A phenylalanine in a loop of the target, an FAD-dependent oxidoreductase from an unclassified Brevibacterium, lay beside an exposed strand edge and a helix rich in small residues. A 67-residue minibinder was modelled against this site. All structures and changes in binding described here came from prediction, with nothing measured.

Target sequence: SCNDISGVPLLPLRQVWGEVIRLRAPETLAPLLTRTIRGLINGRPVYIVPRPDGELVLGATSREDGRPGTNAGGVHQLLRDAERLVPAILDCEITDITTRARPGSPDDVPIIGRIDPGCVVSTGFFRHGILLAPLGAGLTADLVCGSETSWAPPGALAAVGPDRFGPQTIHQPAQTIHQPAGSFT

Starting binder: GIRVYVLINKSTEDGNEEAFLSFIRMVSTLIRERAKLPITKFQTVPLDEENQDAVLEVTFKGPDDDQ

A model of the two together, with the target as the first chain:
């Protein structure tokens, strides 16, 4: 059978670690935000996303230092940058801080393509997730359906294609995965 | 039938599961809208609960299935 994860070739992805801070405003200040704010503070991107339950998501740092632990300096910088956008953010309760690796390609463009007849990949969205999501979703759907991509800019598939870095010459050892018992057809 | 697996890695730039799920829904909606063959099975299978990567399994009615 097709075990699509165990047969996937090694893609040229790197780990880009990032801190994200989750906050909740005091009742006297809620709602602090009703829409997402994005900013660029001294060249650093920052976003603050209000969620329906009243949580605020502040992110994100960007580190390629191979260190999965939450970086104190990064957290400090995010809070300082957020303060410049929303001064009242410093009155919020921090409810969680997460540090996660994001998959990034060598040119920071997503990797979207058909890697064999039964498998399409859509990954490497690292710093372009929200902005590229509609384009990425459309290209992914067209690859799955075998549709033409005339709605997209010329060359879009080549620009995101897994082959743009040179051929993947050899299957790599398969990743270990969990599969639900009912996922085979 | 013709089966296609779609491997989608979670983006952590937005820092929340809602953005990931929204992307999956968008892909799913577009596949259903653009399908050229009847879809006989469509499901989402979590690959790794720790990372919450997703596999979409789409099965289309193949040309031979009509024979």
């Amino acid at each position: 059978s097709c075990n699509d994860i165990s047969g996937v070739p090694l893609l040229p992805l790197r780990q880009v670690w990032g801190e994200v801070i989750r906050l909740r405003a005091p009742e006297t200040l809620a709602p602090l935000l009703t829409r997402t704010i994005r900013g660029l503070i001294n060249g650093r991107p920052v976003y603050i996303v209000p969620r329906p339950d009243g949580e605020l998501v502040l992110g994100a740092t960007s580190r390629e230092d191979g260190r999965p632990g939450t970086n104190a300096g990064g957290v400090h910088q995010l809070l300082r940058d957020a303060e410049r956008l929303v001064p009242a953010i410093l009155d919020c309760e921090i409810t969680d801080i997460t540090t996660r690796a994001r998959p990034g390609s060598p040119d920071d463009v997503p990797i979207i393509g058909r890697i064999d007849p039964g498998c399409v990949v859509s990954t490497g969205f690292f710093r372009h997730g929200i902005l590229l999501a509609p384009l990425g979703a459309g290209l992914t759907a067209d690859l799955v359906c075998g549709s033409e991509t005339s709605w997209a800019p010329p060359g879009a598939l080549a620009a995101v294609g897994p082959d743009r870095f040179g051929p993947q010459t050899i299957h790599q050892p398969a990743q270990t995965i969990h599969q639900p018992a009912g996922s085979f057809t | 039938g013709i089966r296609v697996y779609v491997l989608i890695n979670k983006s952590t730039e937005d820092g929340n599961e809602e953005a990931f799920l929204s992307f999956i829904r968008m892909v799913s909606t577009l596949i259903r809208e653009r399908a050229k063959l009847p879809i006989t099975k469509f499901q989402t299978v979590p690959l790794d609960e720790e990372n919450q990567d997703a596999v979409l399994e789409v099965t289309f009615k193949g040309p031979d299935d009509d024979q």

That phenylalanine was F125. The binder's first strand paired with the target backbone at G118, V120 and S122, while its helix lay across target F125 and the stretch from A133 to C145. Each variant was built on the current lead and compared with it.

## Variant 1: D14F

Binder loop residue D14 made a backbone hydrogen bond to target Y47. With phenylalanine there, predicted binding was about the same. The ring only grazed target G129, I130 and A133, and the Y47 bond was gone. New contacts elsewhere, including binder T12 to target R102, may have offset the loss. The mutation was not kept.

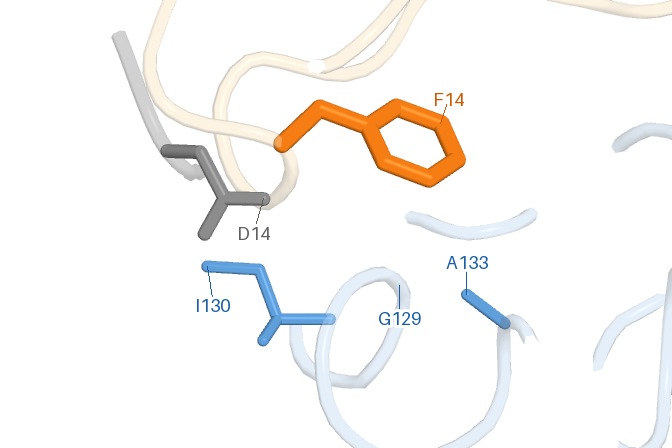
D14F near target G129, I130 and A133, with the old side chain gray, the new one orange and target residues blue. In every panel, a dashed line is a polar contact in that particular model; a bond that most other predictions lack is treated as absent in the text.

## Variant 2: V27Q

V27, on the binder helix, rested against target A137. The glutamine variant was predicted to bind far worse and was dropped. It could not be placed on the target with confidence, so its contacts were unknown. A longer, polar side chain probably fitted poorly where valine had met a small nonpolar surface.

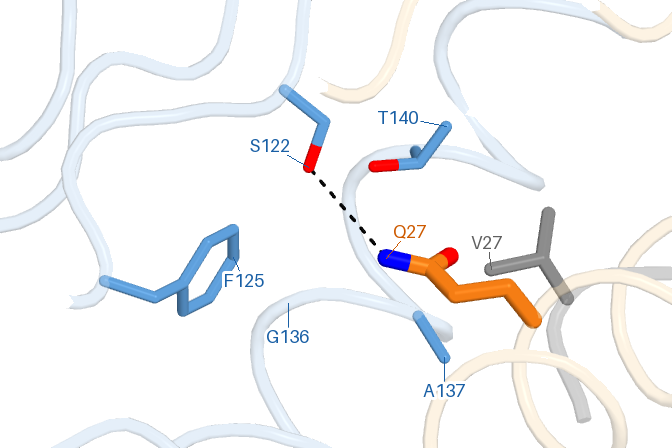
V27Q with target F125, G136, A137 and T140.

## Variant 3: A35R

A35, just past the binder helix, lightly brushed target C145. Arginine made predicted binding much worse and was rejected. It packed against C145 and hydrogen-bonded to its backbone, but the binder shifted. Binder R3 took over the pairing with target G118 and V120 from Y5 and L7. The local gain apparently came at the cost of the strand's alignment.

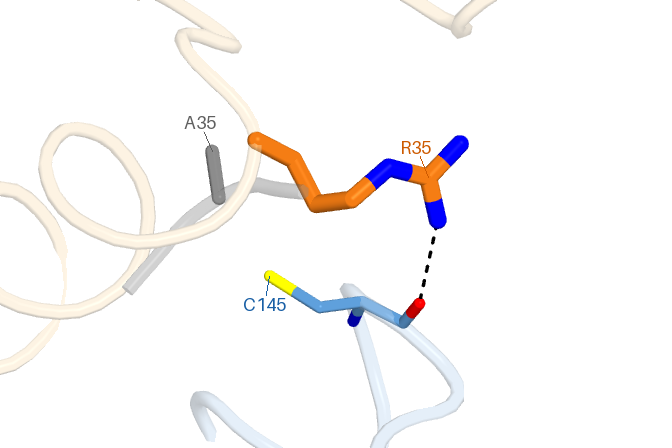
A35R beside target C145.

## Variant 4: L7R and F23V

Binder strand residue L7 touched target V8, C119 and V121 and paired with V120 and S122. Binder helix residue F23 covered target F125, A133, G136 and A137. The double mutant was predicted to bind far worse and was discarded.

R7 moved to target P103 and T123, keeping the S122 bond, while V23 reached only target I130. The strand slipped again. Charge on a nonpolar patch and loss of a broad aromatic contact were both plausible causes, but they were not separated.

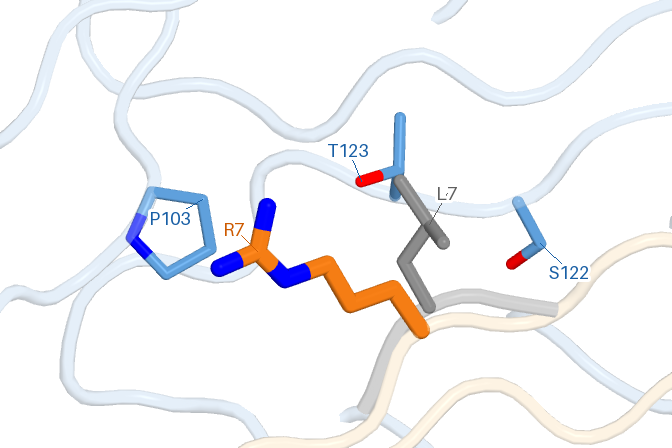
L7R in the double mutant, with target P103, S122 and T123.

## Variant 5: T12I

Binder loop residue T12 had only a glancing contact with target R102. Isoleucine left predicted binding essentially unchanged and was not adopted. It found no lasting partner, so its extra nonpolar surface probably went unused.

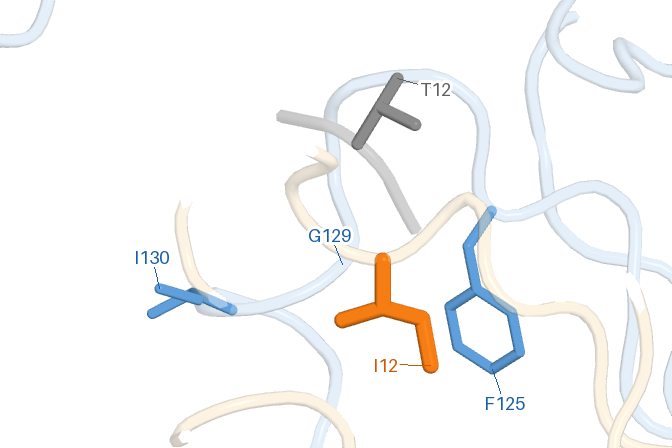
T12I near target F125, G129 and I130.

## Variant 6: L47W

L47, on the binder's second strand, leaned on target I5. The tryptophan variant was predicted to bind about as well, and the lead stood. W47 held no consistent target contact, suggesting that the I5 contact had contributed little.

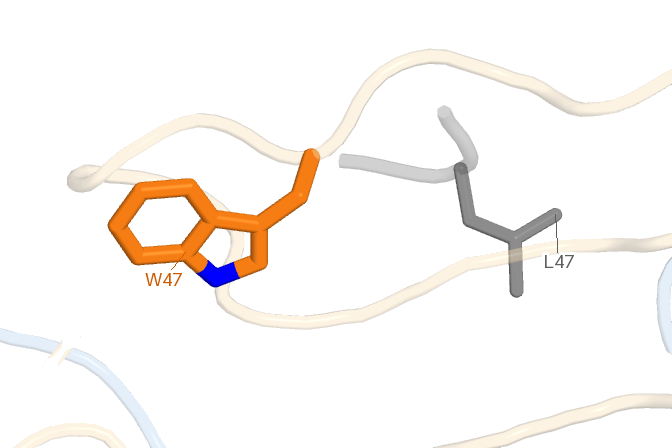
L47W, with no target residue close enough to draw.

## Variant 7: E13N

The backbone of binder loop residue E13 hydrogen-bonded to target Y47. Asparagine made no real difference to predicted binding and was set aside. In a shifted pose, N13 bonded to the backbone of target G18 and R100 and packed against R100. The loop seemed to have traded one anchorage for a comparable one.

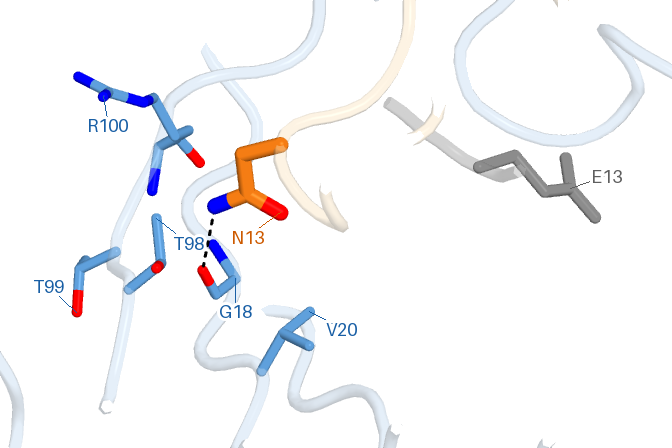
E13N with target G18, V20 and R100.

## Variant 8: V6F and L7M

In the binder's pairing strand, V6 skimmed target V120, T140 and V144, while L7 lay on V8, C119 and V121. Together, the mutations were predicted to bind far worse, and neither was retained.

F6 pressed against target S122 and T140, and M7 moved to P103 and T123. Binder R3 again paired with target G118 and V120, and binder N9 lost its bond to S122. The ring may have been too bulky for the original alignment, though this variant alone could not assign the cause.

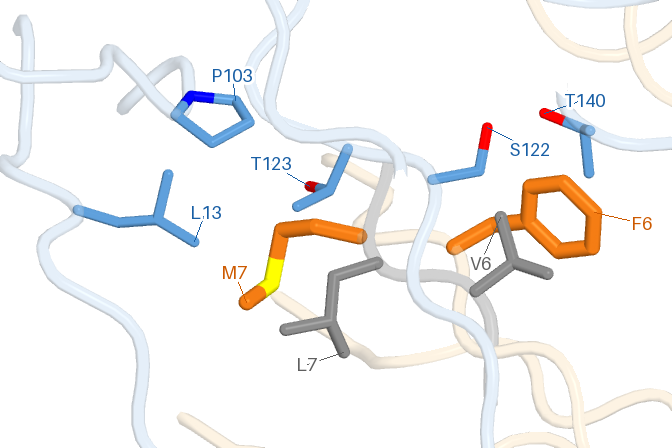
V6F and L7M with target P103, S122, T123 and T140.

## Variant 9: L7V

Binder L7, which covered target V8, C119 and V121, was shortened to valine. Predicted binding held level, and the lead was unchanged. V7 lost that packing but kept the backbone bonds to target V120 and S122, while binder V6 settled against target V144. The pairing appeared to matter more here than side-chain reach.

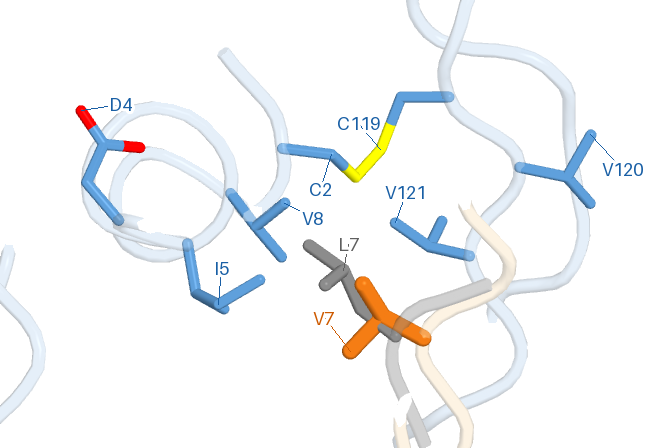
L7V beside target V8, C119, V120 and V121.

## Variant 10: Q43E

Q43, on the binder's second strand, had no regular target partner. Glutamate was neutral for predicted binding and was not carried forward. It also stayed clear of the target, which probably explained the result. A salt bridge appeared between binder E50 and target R100 without evident benefit.

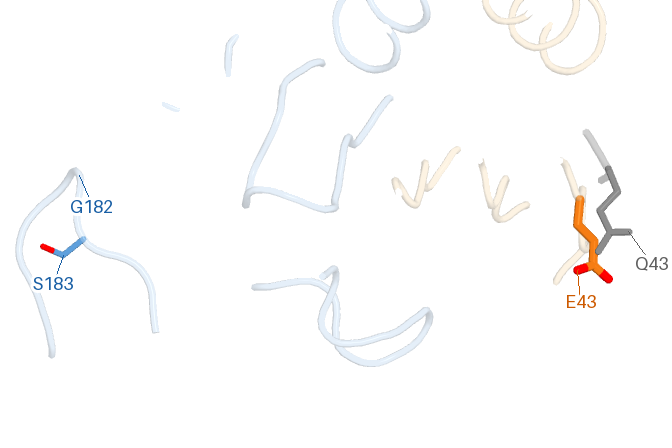
Q43E near target G182 and S183.

## Variant 11: L7M

Methionine alone replaced binder L7, the strand residue over target V8, C119 and V121. This variant was predicted to bind much like the current lead, which stayed. M7 preserved the backbone pairing and touched target C2, I5, C119 and V121, as might be expected of a flexible nonpolar substitute. The loss in variant 8 therefore pointed to V6F, alone or combined with L7M.

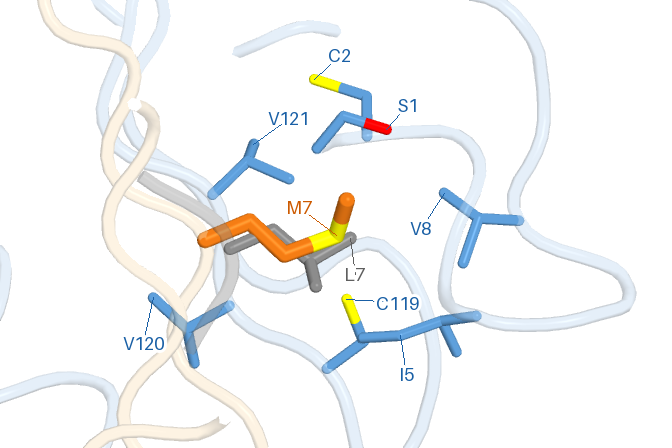
L7M among target C2, I5, C119 and V121.

## Variant 12: K10I

K10, at the end of the binder's first strand, made only faint contact with target P103. With isoleucine, the binder was predicted to bind better, and it became the current lead.

I10 packed against target F125. The pose adjusted, bringing binder V6, S11 and T12 onto target V144, R102 and I130, respectively. A branched hydrocarbon probably suited the aromatic ring better than a charged lysine did.

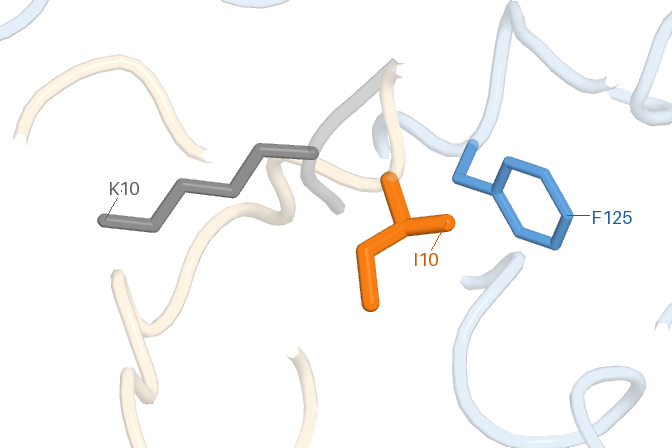
K10I beside target F125.

## Variant 13: P46K

P46, on the binder's second strand, made no sustained contact with the target. Lysine improved predicted binding and joined K10I in the current lead.

K46 made no sustained contact either, but the distant loop rearranged. Binder T12 moved from target I130 to G129, binder E13 paired with the backbone of target F126, and binder D14 met I130. Removing proline may have relaxed the strand, although the contacts did not explain the gain directly.

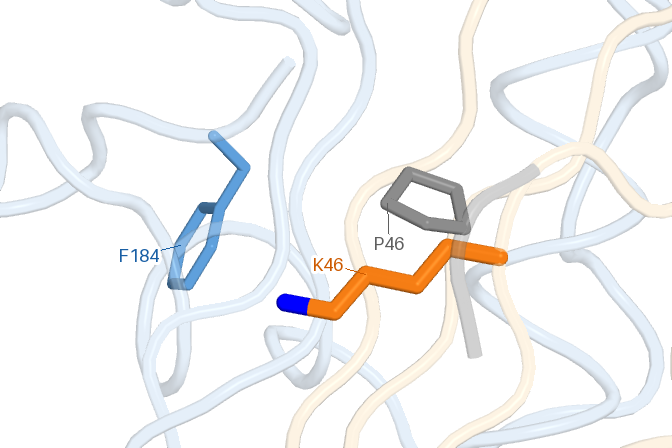
P46K near target F184.

## Variant 14: Y5W

Binder Y5 touched target S1 and C2 and paired with G118 and V120. Predicted binding was no different to speak of with tryptophan, so tyrosine stayed. W5 kept the C2 contact and the backbone bonds. The larger ring apparently found nothing more to cover.

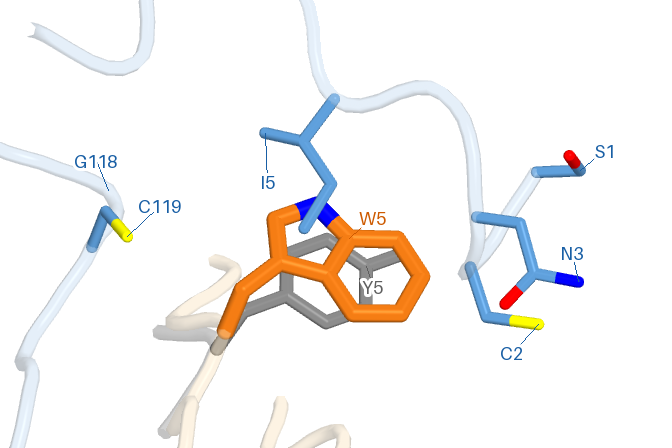
Y5W with target S1, C2, G118 and C119.

## Variant 15: T12V and D14I

In the current lead's loop, T12 lay against target F125 and G129, while D14 touched target I130 and formed a salt bridge with R38. The double mutant was predicted to bind better and took over as the lead.

V12 packed on target I130. I14 nestled against target G18, V20, R100 and R102, with a backbone bond to Y47. Binder E13 left target F126 and R127, took over the R38 salt bridge and touched Y47 and I130.

The loop likely gained nonpolar packing, including against the arginines' hydrocarbon stems, while keeping a charge pair. Neither mutation could be credited alone. T12I and D14F had been neutral on the starting binder, so hydrophobicity by itself seemed insufficient.

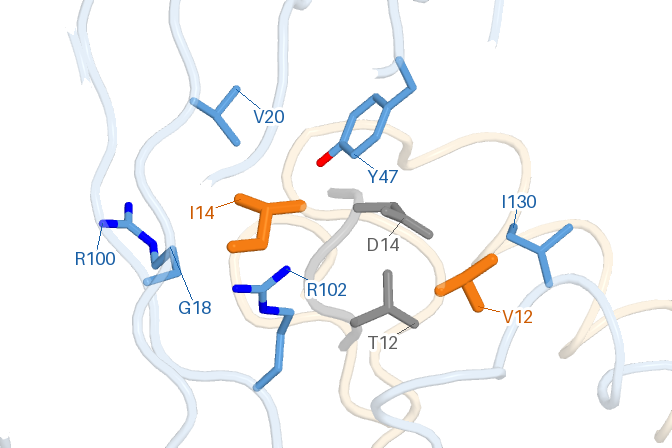
T12V and D14I with target G18, V20, Y47, R100, R102 and I130.

## Variant 16: V6A

Binder strand residue V6 now rested on target V144. Trimming it to alanine left predicted binding roughly where it was, and valine was retained. A6 scarcely reached target V120 and V144, but binder V58 came against V144, perhaps compensating. A smaller side chain seemed easier to accommodate here than the ring in variant 8.

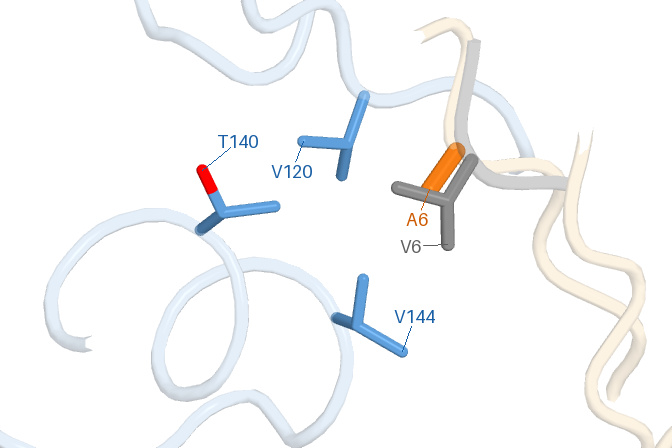
V6A near target V120, T140 and V144.

## The final design

The best design was variant 15, carrying K10I, T12V, D14I and P46K. It was predicted to bind far better than the starting binder, with a confidently modelled interface.

Final binder: GIRVYVLINISVEIGNEEAFLSFIRMVSTLIRERAKLPITKFQTVKLDEENQDAVLEVTFKGPDDDQ

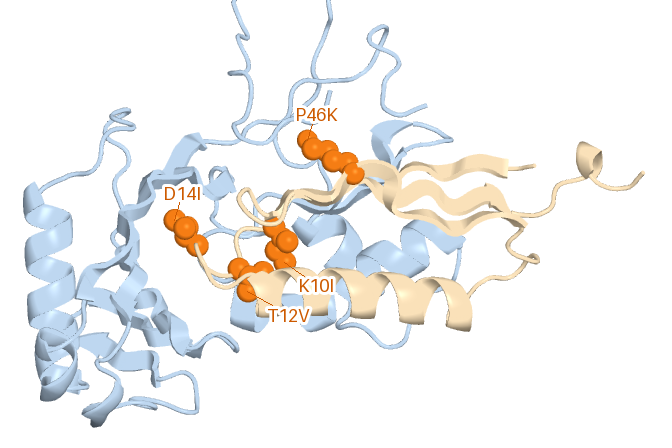
The final complex, with the target pale blue, the binder pale orange and side chains that differ from the start as orange spheres.

## What the target wanted

The predictions favored an aligned strand, with binder positions 5, 7 and 9 paired to target G118, V120 and S122. Position 5 accepted tyrosine or tryptophan, position 6 valine or alanine, and position 7 leucine, valine or methionine.

The favored models had a nonpolar helix face, with binder F23 over target F125, M26, V27 and L30 around target A137, and I31 on target A141, V144 and C145. Binder R34 added a salt bridge to target D142. Of these, only positions 23 and 27 were varied.

Predicted gains came with branched nonpolar residues at binder position 10, against target F125, and jointly at 12 and 14, against target I130 and the patch around V20. Acidic binder residues E13, E17 and E50 met target R38, R22 with R51, and R100, respectively. Lysine was preferred over proline at binder position 46, for unclear reasons.

The predictions argued against glutamine at binder position 27, arginine at 35, and the combinations L7R with F23V and V6F with L7M. Wherever those variants could be placed, the strand had slipped out of alignment, and new local contacts did not make up the predicted loss.